Target sequence: MKRLMMAAALFLVTLTAQAEGTSQFRVGAAAAFTDYEGDPSFPVEDSGLGVQFYAQAQLTKSFAVEFGYFNSGAFEQDIAPGESDGPVEIRLGGFNIAAVGYLPIFKESDTDIDLFGKIGLYDYDIDLTVTEGPSKVPGSLGHETGFLIGAGFVLNISDQLGIRTSFDWYDINNADLWSLGLGAEFRF

Starting binder sequence: SLEGRIAFYEMVIRMAREQLPRLFERLRKAGGEEAERIREEIRKLQAMAGLVEQILRRARQKLAEARA

In silico complex, binder last:
């Protein structure tokens, strides 16, 4: 079964590449500036620095499927100026799948930008780390799936290189997670 | 704030206590190596929750002292 699925995937990729030209795939990495906003009964409000990695298969001129990884970075309660980090950190990490739509703009200028929007699912773990002296004690608070909606643009540096800015909303168990990603992608 | 930290720690403990029954249910259905992985996960979660409870008790004591 795995070999048949892999062979089918490779065959579809080959056919798509012939139909759509040479740049049928992208891979990218980004820094993600994250902001967690819980509801009033859940008093966590913090910012984090996370990462995104993604791969896309371009199915048409305007439509792609994205598989990605997103890690939110650590969130801690009550970090104020001059305070040490708290002993308890929460981190979200997981994988997403999304449908991505592209709209090129400024085609007739020296600036070549594609707008995009995406909608999908984020399948993630809620991880906890408790620090007690030199020891860090990990634990998992669960595994959830939420909706992902994003929008942004890609500055096309060349046929092979782009700079992506992505603003994403994640529906996280009674909370909103906002992410601003800035990164680079390579197309082939 | 100290009150905010206490609420956060209480939330963490609540989430851990909600997760434990799920893990025990999975353990009931599991065997062999899967069962051992689940037992380890339970042990880690219980240890983490115990530490957070200690941190919470200290935070509540600090709050009580500040209000006295």
């Amino acid at each position: 079964m795995k070999r048949l699925m892999m062979a089918a995937a490779l065959f579809l990729v080959t056919l798509t590449a012939q139909a759509e030209g040479t740049s049928q795939f992208r891979v990218g990495a980004a820094a993600a500036f994250t902001d967690y906003e819980g509801d009033p009964s859940f008093p966590v409000e913090d910012s984090g620095l996370g990462v995104q990695f993604y791969a896309q298969a371009q199915l048409t001129k305007s439509f792609a499927v994205e598989f990605g990884y997103f890690n939110s970075g650590a969130f801690e309660q009550d970090i104020a100026p001059g305070e040490s980090d708290g002993p308890v950190e929460i981190r979200l990490g997981g994988f997403n799948i999304a449908a991505v739509g592209y709209l090129p703009i400024f085609k007739e200028s020296d600036t070549d930008i594609d707008l995009f929007g995406k909608i999908g699912l984020y399948d993630y773990d809620i991880d906890l780390t408790v620090t007690e002296g030199p020891s860090k004690v990990p634990g998992s608070l669960g595994h959830e799936t939420g909706f992902l909606i994003g929008a942004g643009f890609v500055l096309n540096i060349s046929d092979q290189l782009g700079i992506r800015t992505s603003f994403d909303w994640y529906d996280i168990n009674n909370a909103d997670l906002w992410s601003l990603g800035l990164g680079a992608e390579f197309r082939f | 704030s100290l009150e905010g930290r206490i609420a956060f720690y209480e939330m963490v403990i609540r989430m851990a206590r909600e997760q434990l029954p799920r893990l025990f249910e999975r353990l009931r259905k599991a065997g062999g190596e899967e069962a051992e992985r689940i037992r380890e996960e339970i042990r880690k979660l219980q240890a983490m929750a115990g530490l957070v409870e200690q941190i919470l008790r200290r935070a509540r004591q600090k709050l009580a002292e500040a209000r006295a």

The target is an outer membrane protein with a beta-barrel domain, from Gammaproteobacteria. A 68-residue minibinder lays two helices across its strands and neighboring loops. The site has a hydrophobic middle, including target Phe42, Val88, Leu128, Val130 and Leu141, with acidic residues around the edge.

Every structure and outcome here is computed, not measured: rankings come from how a structure prediction model scores each interface. All changes are to the binder, and each mutant is built from and compared with the reference, the best design so far.

## Mutant 1: S1R/L45S

Q: Binder Ser1 hydrogen-bonds to the backbone of target Asp78, while Leu45 grazes target Ser140 and Leu141. What does S1R/L45S do?

A: Predicted affinity falls, and the model cannot place the binder reliably. Either change could be responsible.

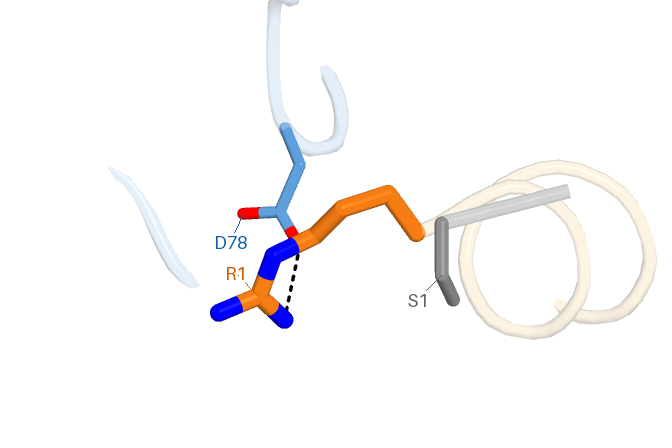
S1R near target Asp78, with the old side chain gray, the new one orange and target residues blue. In every panel, a dashed line is a polar contact in that particular model; the text follows the consensus of the predictions, so the two can differ.

## Mutant 2: S1R

Q: What about S1R alone, replacing only the serine bonded to target Asp78?

A: It ranks lower, with an uncertain pose. Serine's short hydroxyl may suit that backbone contact better than a long, flexible arginine.

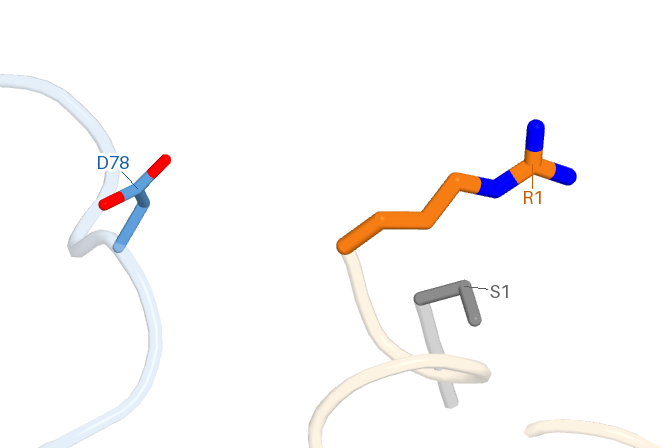
S1R beside target Asp78.

## Mutant 3: F8L/V52Y

Q: Binder Phe8 nestles among target Val44, Gln77, Val88 and Ile90, and Val52 meets target Val130. How does F8L/V52Y fare?

A: It is inferior by the score, and no dependable pose emerges. Leucine may underfill the ring's space, or tyrosine may crowd the strand.

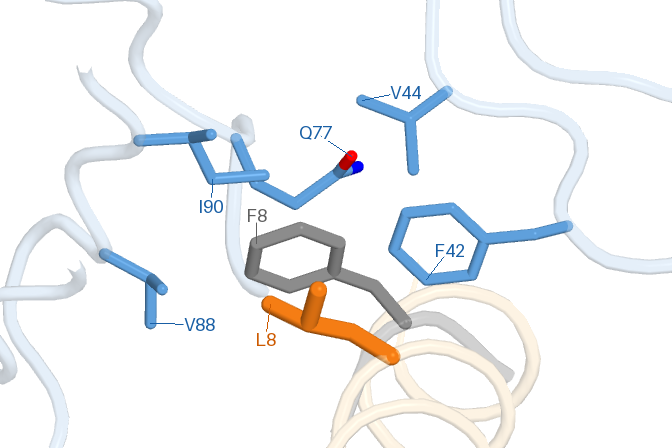
F8L among target Phe42, Val44, Gln77, Val88 and Ile90.

## Mutant 4: F8Y/L51Y

Q: F8Y/L51Y adds a hydroxyl to that same ring and replaces Leu51, which rests on target Val130, Glu132 and Val137. What follows?

A: Predicted affinity falls, leaving the placement in doubt. One or both of these largely hydrophobic spots may resist a bigger, more polar group.

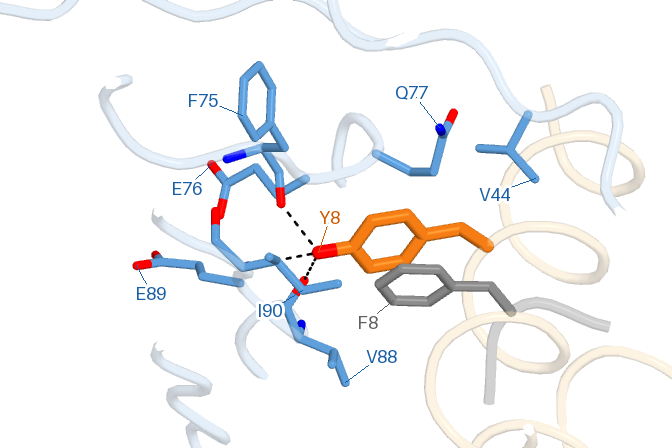
F8Y with target Val44, Phe75, Gln77, Val88 and Ile90.

## Mutant 5: K44Q/I55Y

Q: Binder Lys44 only brushes target Pro138, and Ile55 leans on target Pro87. Where does K44Q/I55Y rank?

A: Higher, and it becomes the reference. Gln44 settles against target Pro138. Tyr55 lies over target Asp85, Gly86, Val88 and Val130, hydrogen-bonding to Glu132 and the backbones of Gly86 and Thr131. Binder Arg58 switches its salt bridge from target Glu132 to Asp85, binder Lys62 gains one with target Glu83, and binder Met48 reaches target Leu141. Tyrosine's ability to both pack and hydrogen-bond probably helps, though the two changes share the credit.

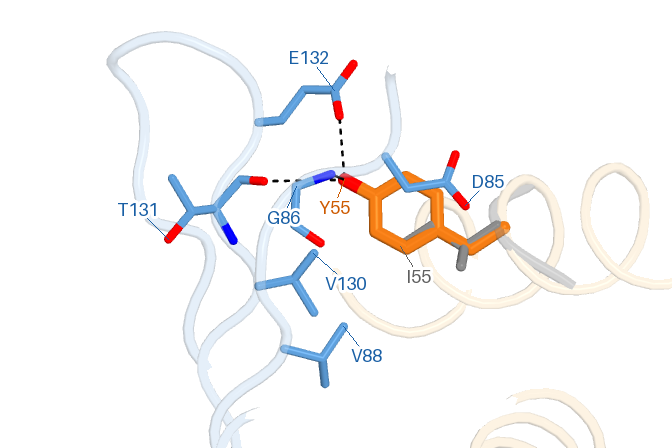
I55Y with target Asp85, Gly86, Val88, Val130, Thr131 and Glu132.

## Mutant 6: R5Y/V12N

Q: Binder Arg5 lies along target Gln77 and forms a salt bridge with Glu83, while binder Val12 touches target Leu128. What comes of R5Y/V12N?

A: The mutant ranks lower and has no trustworthy pose. Tyrosine cannot keep the salt bridge, and asparagine would put a polar amide against leucine; either could be costly.

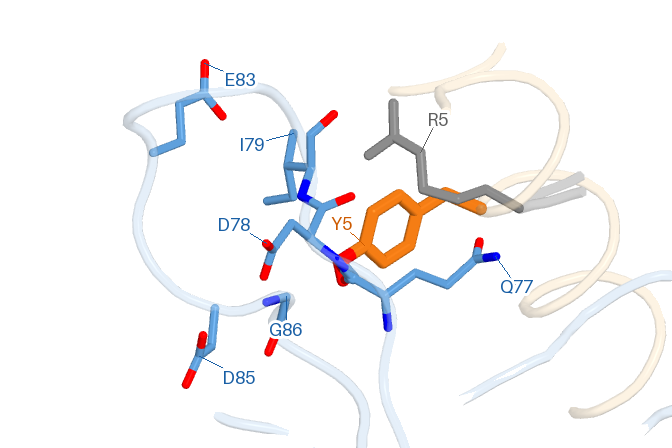
R5Y near target Gln77, Ile79, Glu83 and Asp85.

## Mutant 7: A16I/Q44L

Q: Binder Ala16 skims target Leu141, and Gln44 sits on target Pro138. How does the more hydrophobic A16I/Q44L do?

A: Predicted affinity falls sharply, with the pose unresolved. Isoleucine may be too bulky at position 16, or position 44 may need its polar tip.

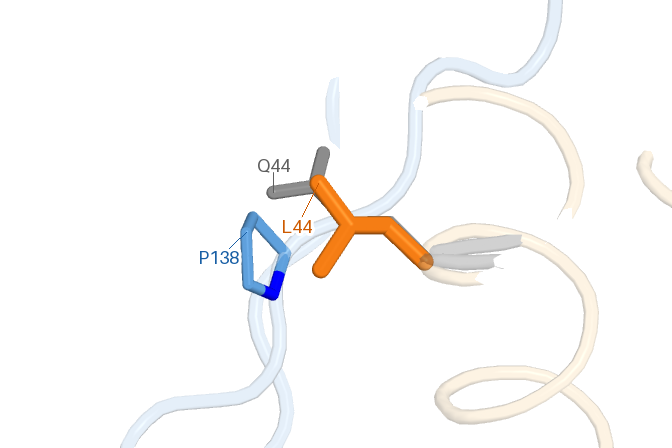
Q44L beside target Pro138.

## Mutant 8: Q44A

Q: What if Q44A simply shortens the side chain resting on target Pro138?

A: The result is inferior by the score and cannot be placed with confidence. Alanine probably lacks the reach for that proline, suggesting that glutamine contributes.

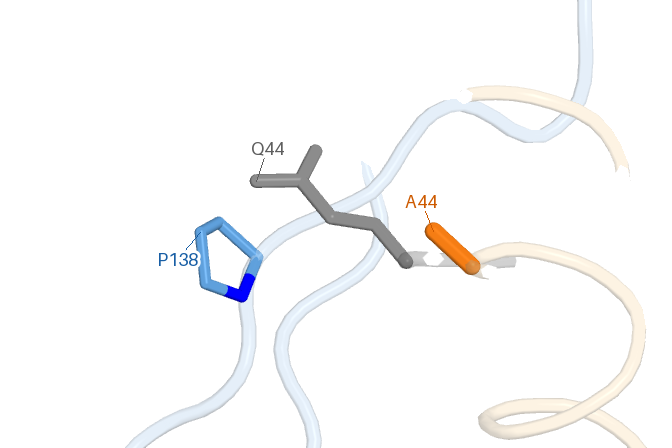
Q44A beside target Pro138.

## Mutant 9: R58Y/K62R

Q: Binder Arg58 and Lys62 form salt bridges with target Asp85 and Glu83, respectively. What happens with R58Y/K62R?

A: It ranks lower, and its contacts are uncertain. K62R preserves a positive charge while R58Y removes one beside an acidic loop, making R58Y the likelier cause.

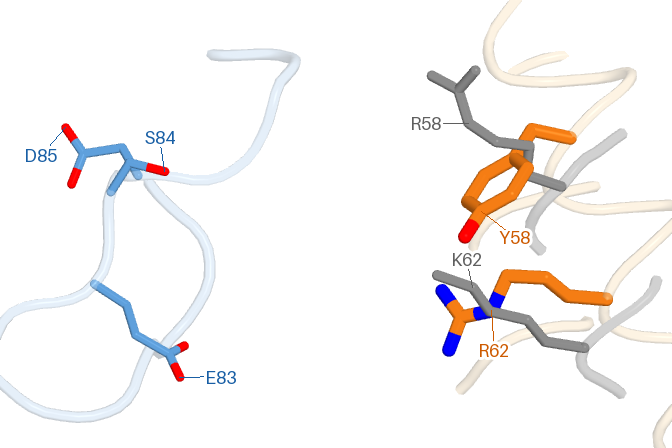
R58Y/K62R near target Glu83, Ser84 and Asp85.

## Mutant 10: G4A/I13V

Q: Binder Gly4 lightly touches target Ser41, Pro43 and Gln77, and binder Ile13 has no lasting target contact. Does G4A/I13V matter?

A: Predicted affinity rises, and both changes carry forward. Ala4 only grazes target Gln77, and Val13 stays off the interface. Elsewhere, binder Tyr9 hydrogen-bonds to target Asp85, Arg14 bonds to the backbone of target Ser41, and Met48 meets target Pro138. The changed residues' own contacts do not explain the gain, though alanine may steady the helix better than glycine.

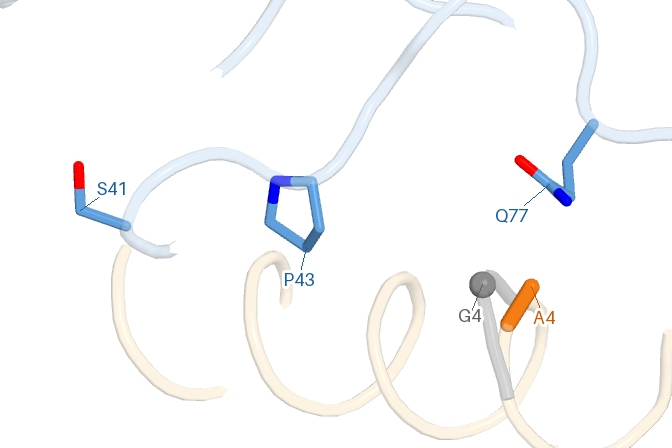
G4A near target Ser41, Pro43 and Gln77.

## Mutant 11: A16V/L51Y

Q: A16V/L51Y enlarges both Ala16, at the edge of target Leu141, and Leu51, against target Val130, Glu132 and Val137. Where does it land?

A: It ranks far lower, without a settled pose. Crowding is plausible, since larger residues at each position appear in earlier losing pairs, but neither change is tested alone.

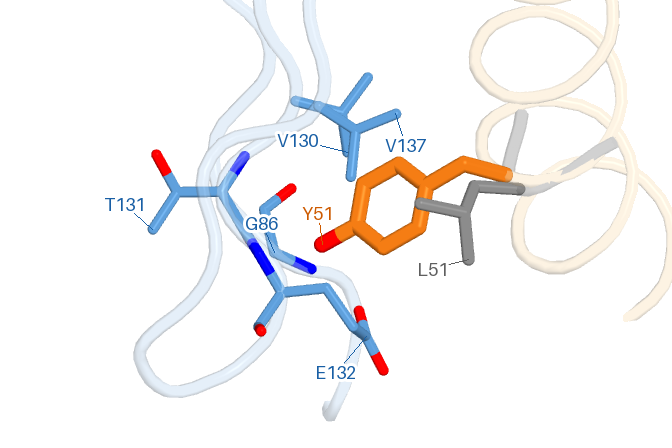
L51Y with target Val130, Glu132 and Val137.

## Mutant 12: R22K

Q: Binder Arg22 now makes only glancing contact with target Glu144. What does R22K do?

A: Predicted affinity holds about level, and the reference keeps arginine. Lysine offers the same charge and the same faint contact, which probably explains the tie.

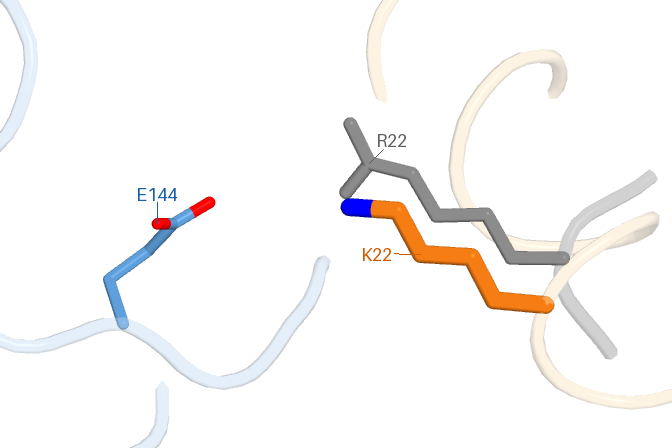
R22K beside target Glu144.

## Mutant 13: A4H/M15F

Q: Binder Ala4 brushes target Gln77, and Met15 fits against target Phe42, Ile126 and Leu141. How does A4H/M15F perform?

A: It is far inferior by the score, with no reliable placement. A rigid ring may not fit where methionine can bend, or histidine may crowd the target loop.

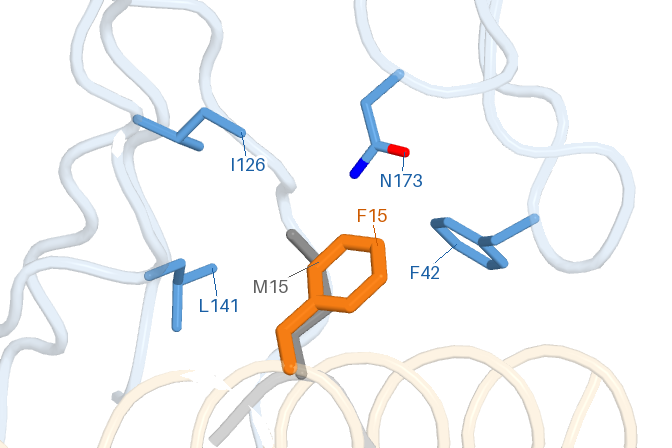
M15F among target Phe42, Ile126, Leu141 and Asn173.

## Mutant 14: V12L/R14Q

Q: Binder Val12 contacts target Leu128, and Arg14 hydrogen-bonds to the backbone of target Ser41. What is the effect of V12L/R14Q?

A: Predicted affinity falls steeply, and the pose becomes doubtful. Leucine may overfill a snug spot, or glutamine may miss the backbone bond.

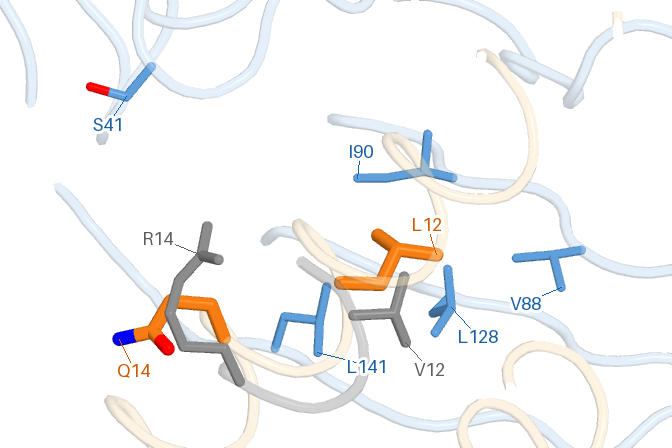
V12L/R14Q with target Ser41, Val88, Ile90, Leu128 and Leu141.

## Mutant 15: Q44I/Y55L

Q: Binder Gln44 rests on target Pro138. Tyr55 covers target Asp85, Gly86, Val88 and Val130, bonding to Glu132 and the Gly86 backbone. How does Q44I/Y55L compare?

A: It ranks much lower, and the model finds no convincing pose. Leucine cannot supply tyrosine's side-chain hydrogen bonds, a likely cost, although losing Gln44 may hurt too.

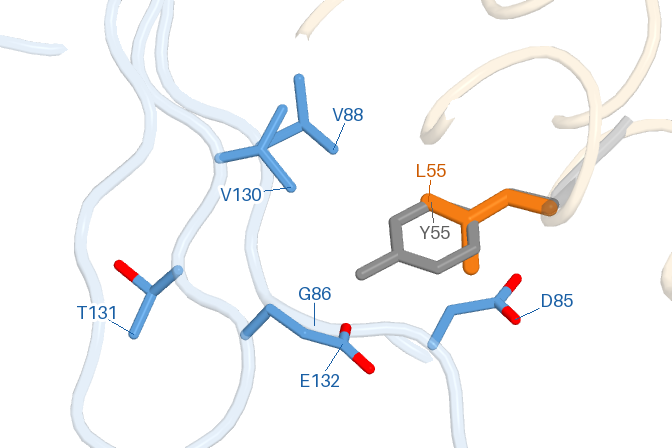
Y55L with target Asp85, Gly86, Val88, Val130 and Glu132.

## Mutant 16: A30S

Q: Ala30 sits in a binder loop without any persistent target contact. What does A30S bring?

A: The rank is essentially unchanged, and alanine stays. Serine also makes no steady contact, so the interface probably sees little difference.

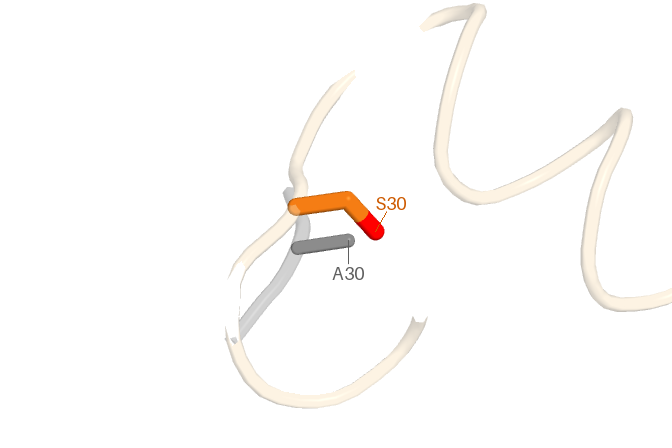
A30S, with no target residue close enough to draw.

## Mutant 17: M48A

Q: Binder Met48 spreads across target Leu128, Val130, Pro138, Gly139 and Leu141. What happens when M48A trims it to a methyl group?

A: Predicted affinity rises sharply, giving a new reference. Ala48 retains only target Leu128. Binder Arg5, Phe8 and Tyr9 gain packing against target Ile79, Glu76 and Val88, respectively, while binder Tyr9, Arg14 and Tyr55 lose their hydrogen bonds to target Asp85, Ser41 and Glu132. Perhaps methionine acts as a wedge, and removing it lets the first helix seat better. A residue can touch a lot of surface and still be in the way.

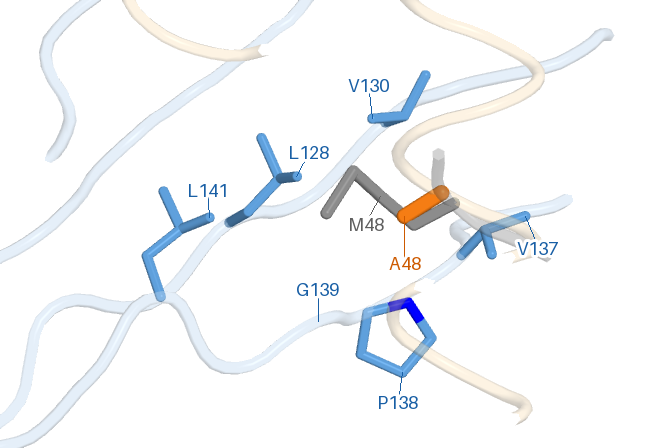
M48A with target Leu128, Val130, Val137, Pro138, Gly139 and Leu141.

## Mutant 18: R14Q

Q: Binder Arg14 now lies against target Phe42. How does R14Q fare alone?

A: It is superior by the score and is kept. Gln14 also lies against target Phe42, so the contacts leave the gain unexplained. This points to V12L as the problem in mutant 14, although arginine has a backbone bond to lose in that background.

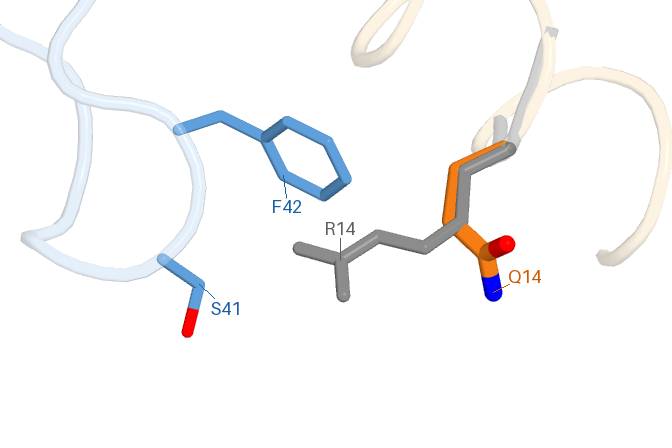
R14Q near target Ser41 and Phe42.

## What this target wants

The best design is mutant 18, which carries G4A/I13V/R14Q/K44Q/M48A/I55Y. It ranks far higher than the start and has a confidently predicted interface.

Its sequence: SLEARIAFYEMVVQMAREQLPRLFERLRKAGGEEAERIREEIRQLQAAAGLVEQYLRRARQKLAEARA

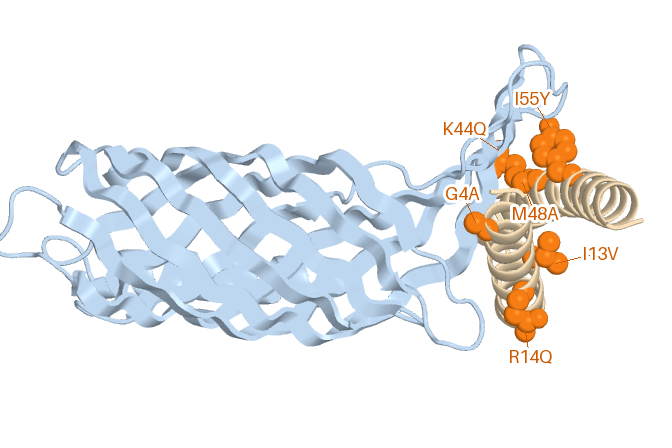
The final complex, with the target pale blue, the binder pale orange and side chains that differ from the start as orange spheres.

The predictions favor closely fitted hydrophobic side chains in the middle of the site. On the binder's first helix, Phe8 sits among target Val44, Phe75, Val88 and Ile90; Met11 meets target Tyr36 and Phe42; Val12 meets target Leu128; and Met15 reaches target Ile126 and Leu141. Neutral glutamine is preferred to arginine at position 14, at least alongside Ala48.

On the second helix, they favor a small Ala48 over target Leu128, aliphatic Leu51 and Val52 around target Val130, and Gln44 against target Pro138. Binder Tyr55 supplies both a packing ring and hydrogen bonds to the target backbone. Around the edge, positive binder residues pair with acids: Arg5 and Lys62 with target Glu83, Arg58 with target Asp85, and Arg22 with target Glu144, where lysine does about as well.

Single changes argue against arginine at binder position 1, alanine at 44 and methionine at 48. Paired changes suggest, less firmly, avoiding extra bulk at 12, 15, 16, 51 and 52, replacements for Phe8 or Tyr55, and loss of charge at 5 or 58.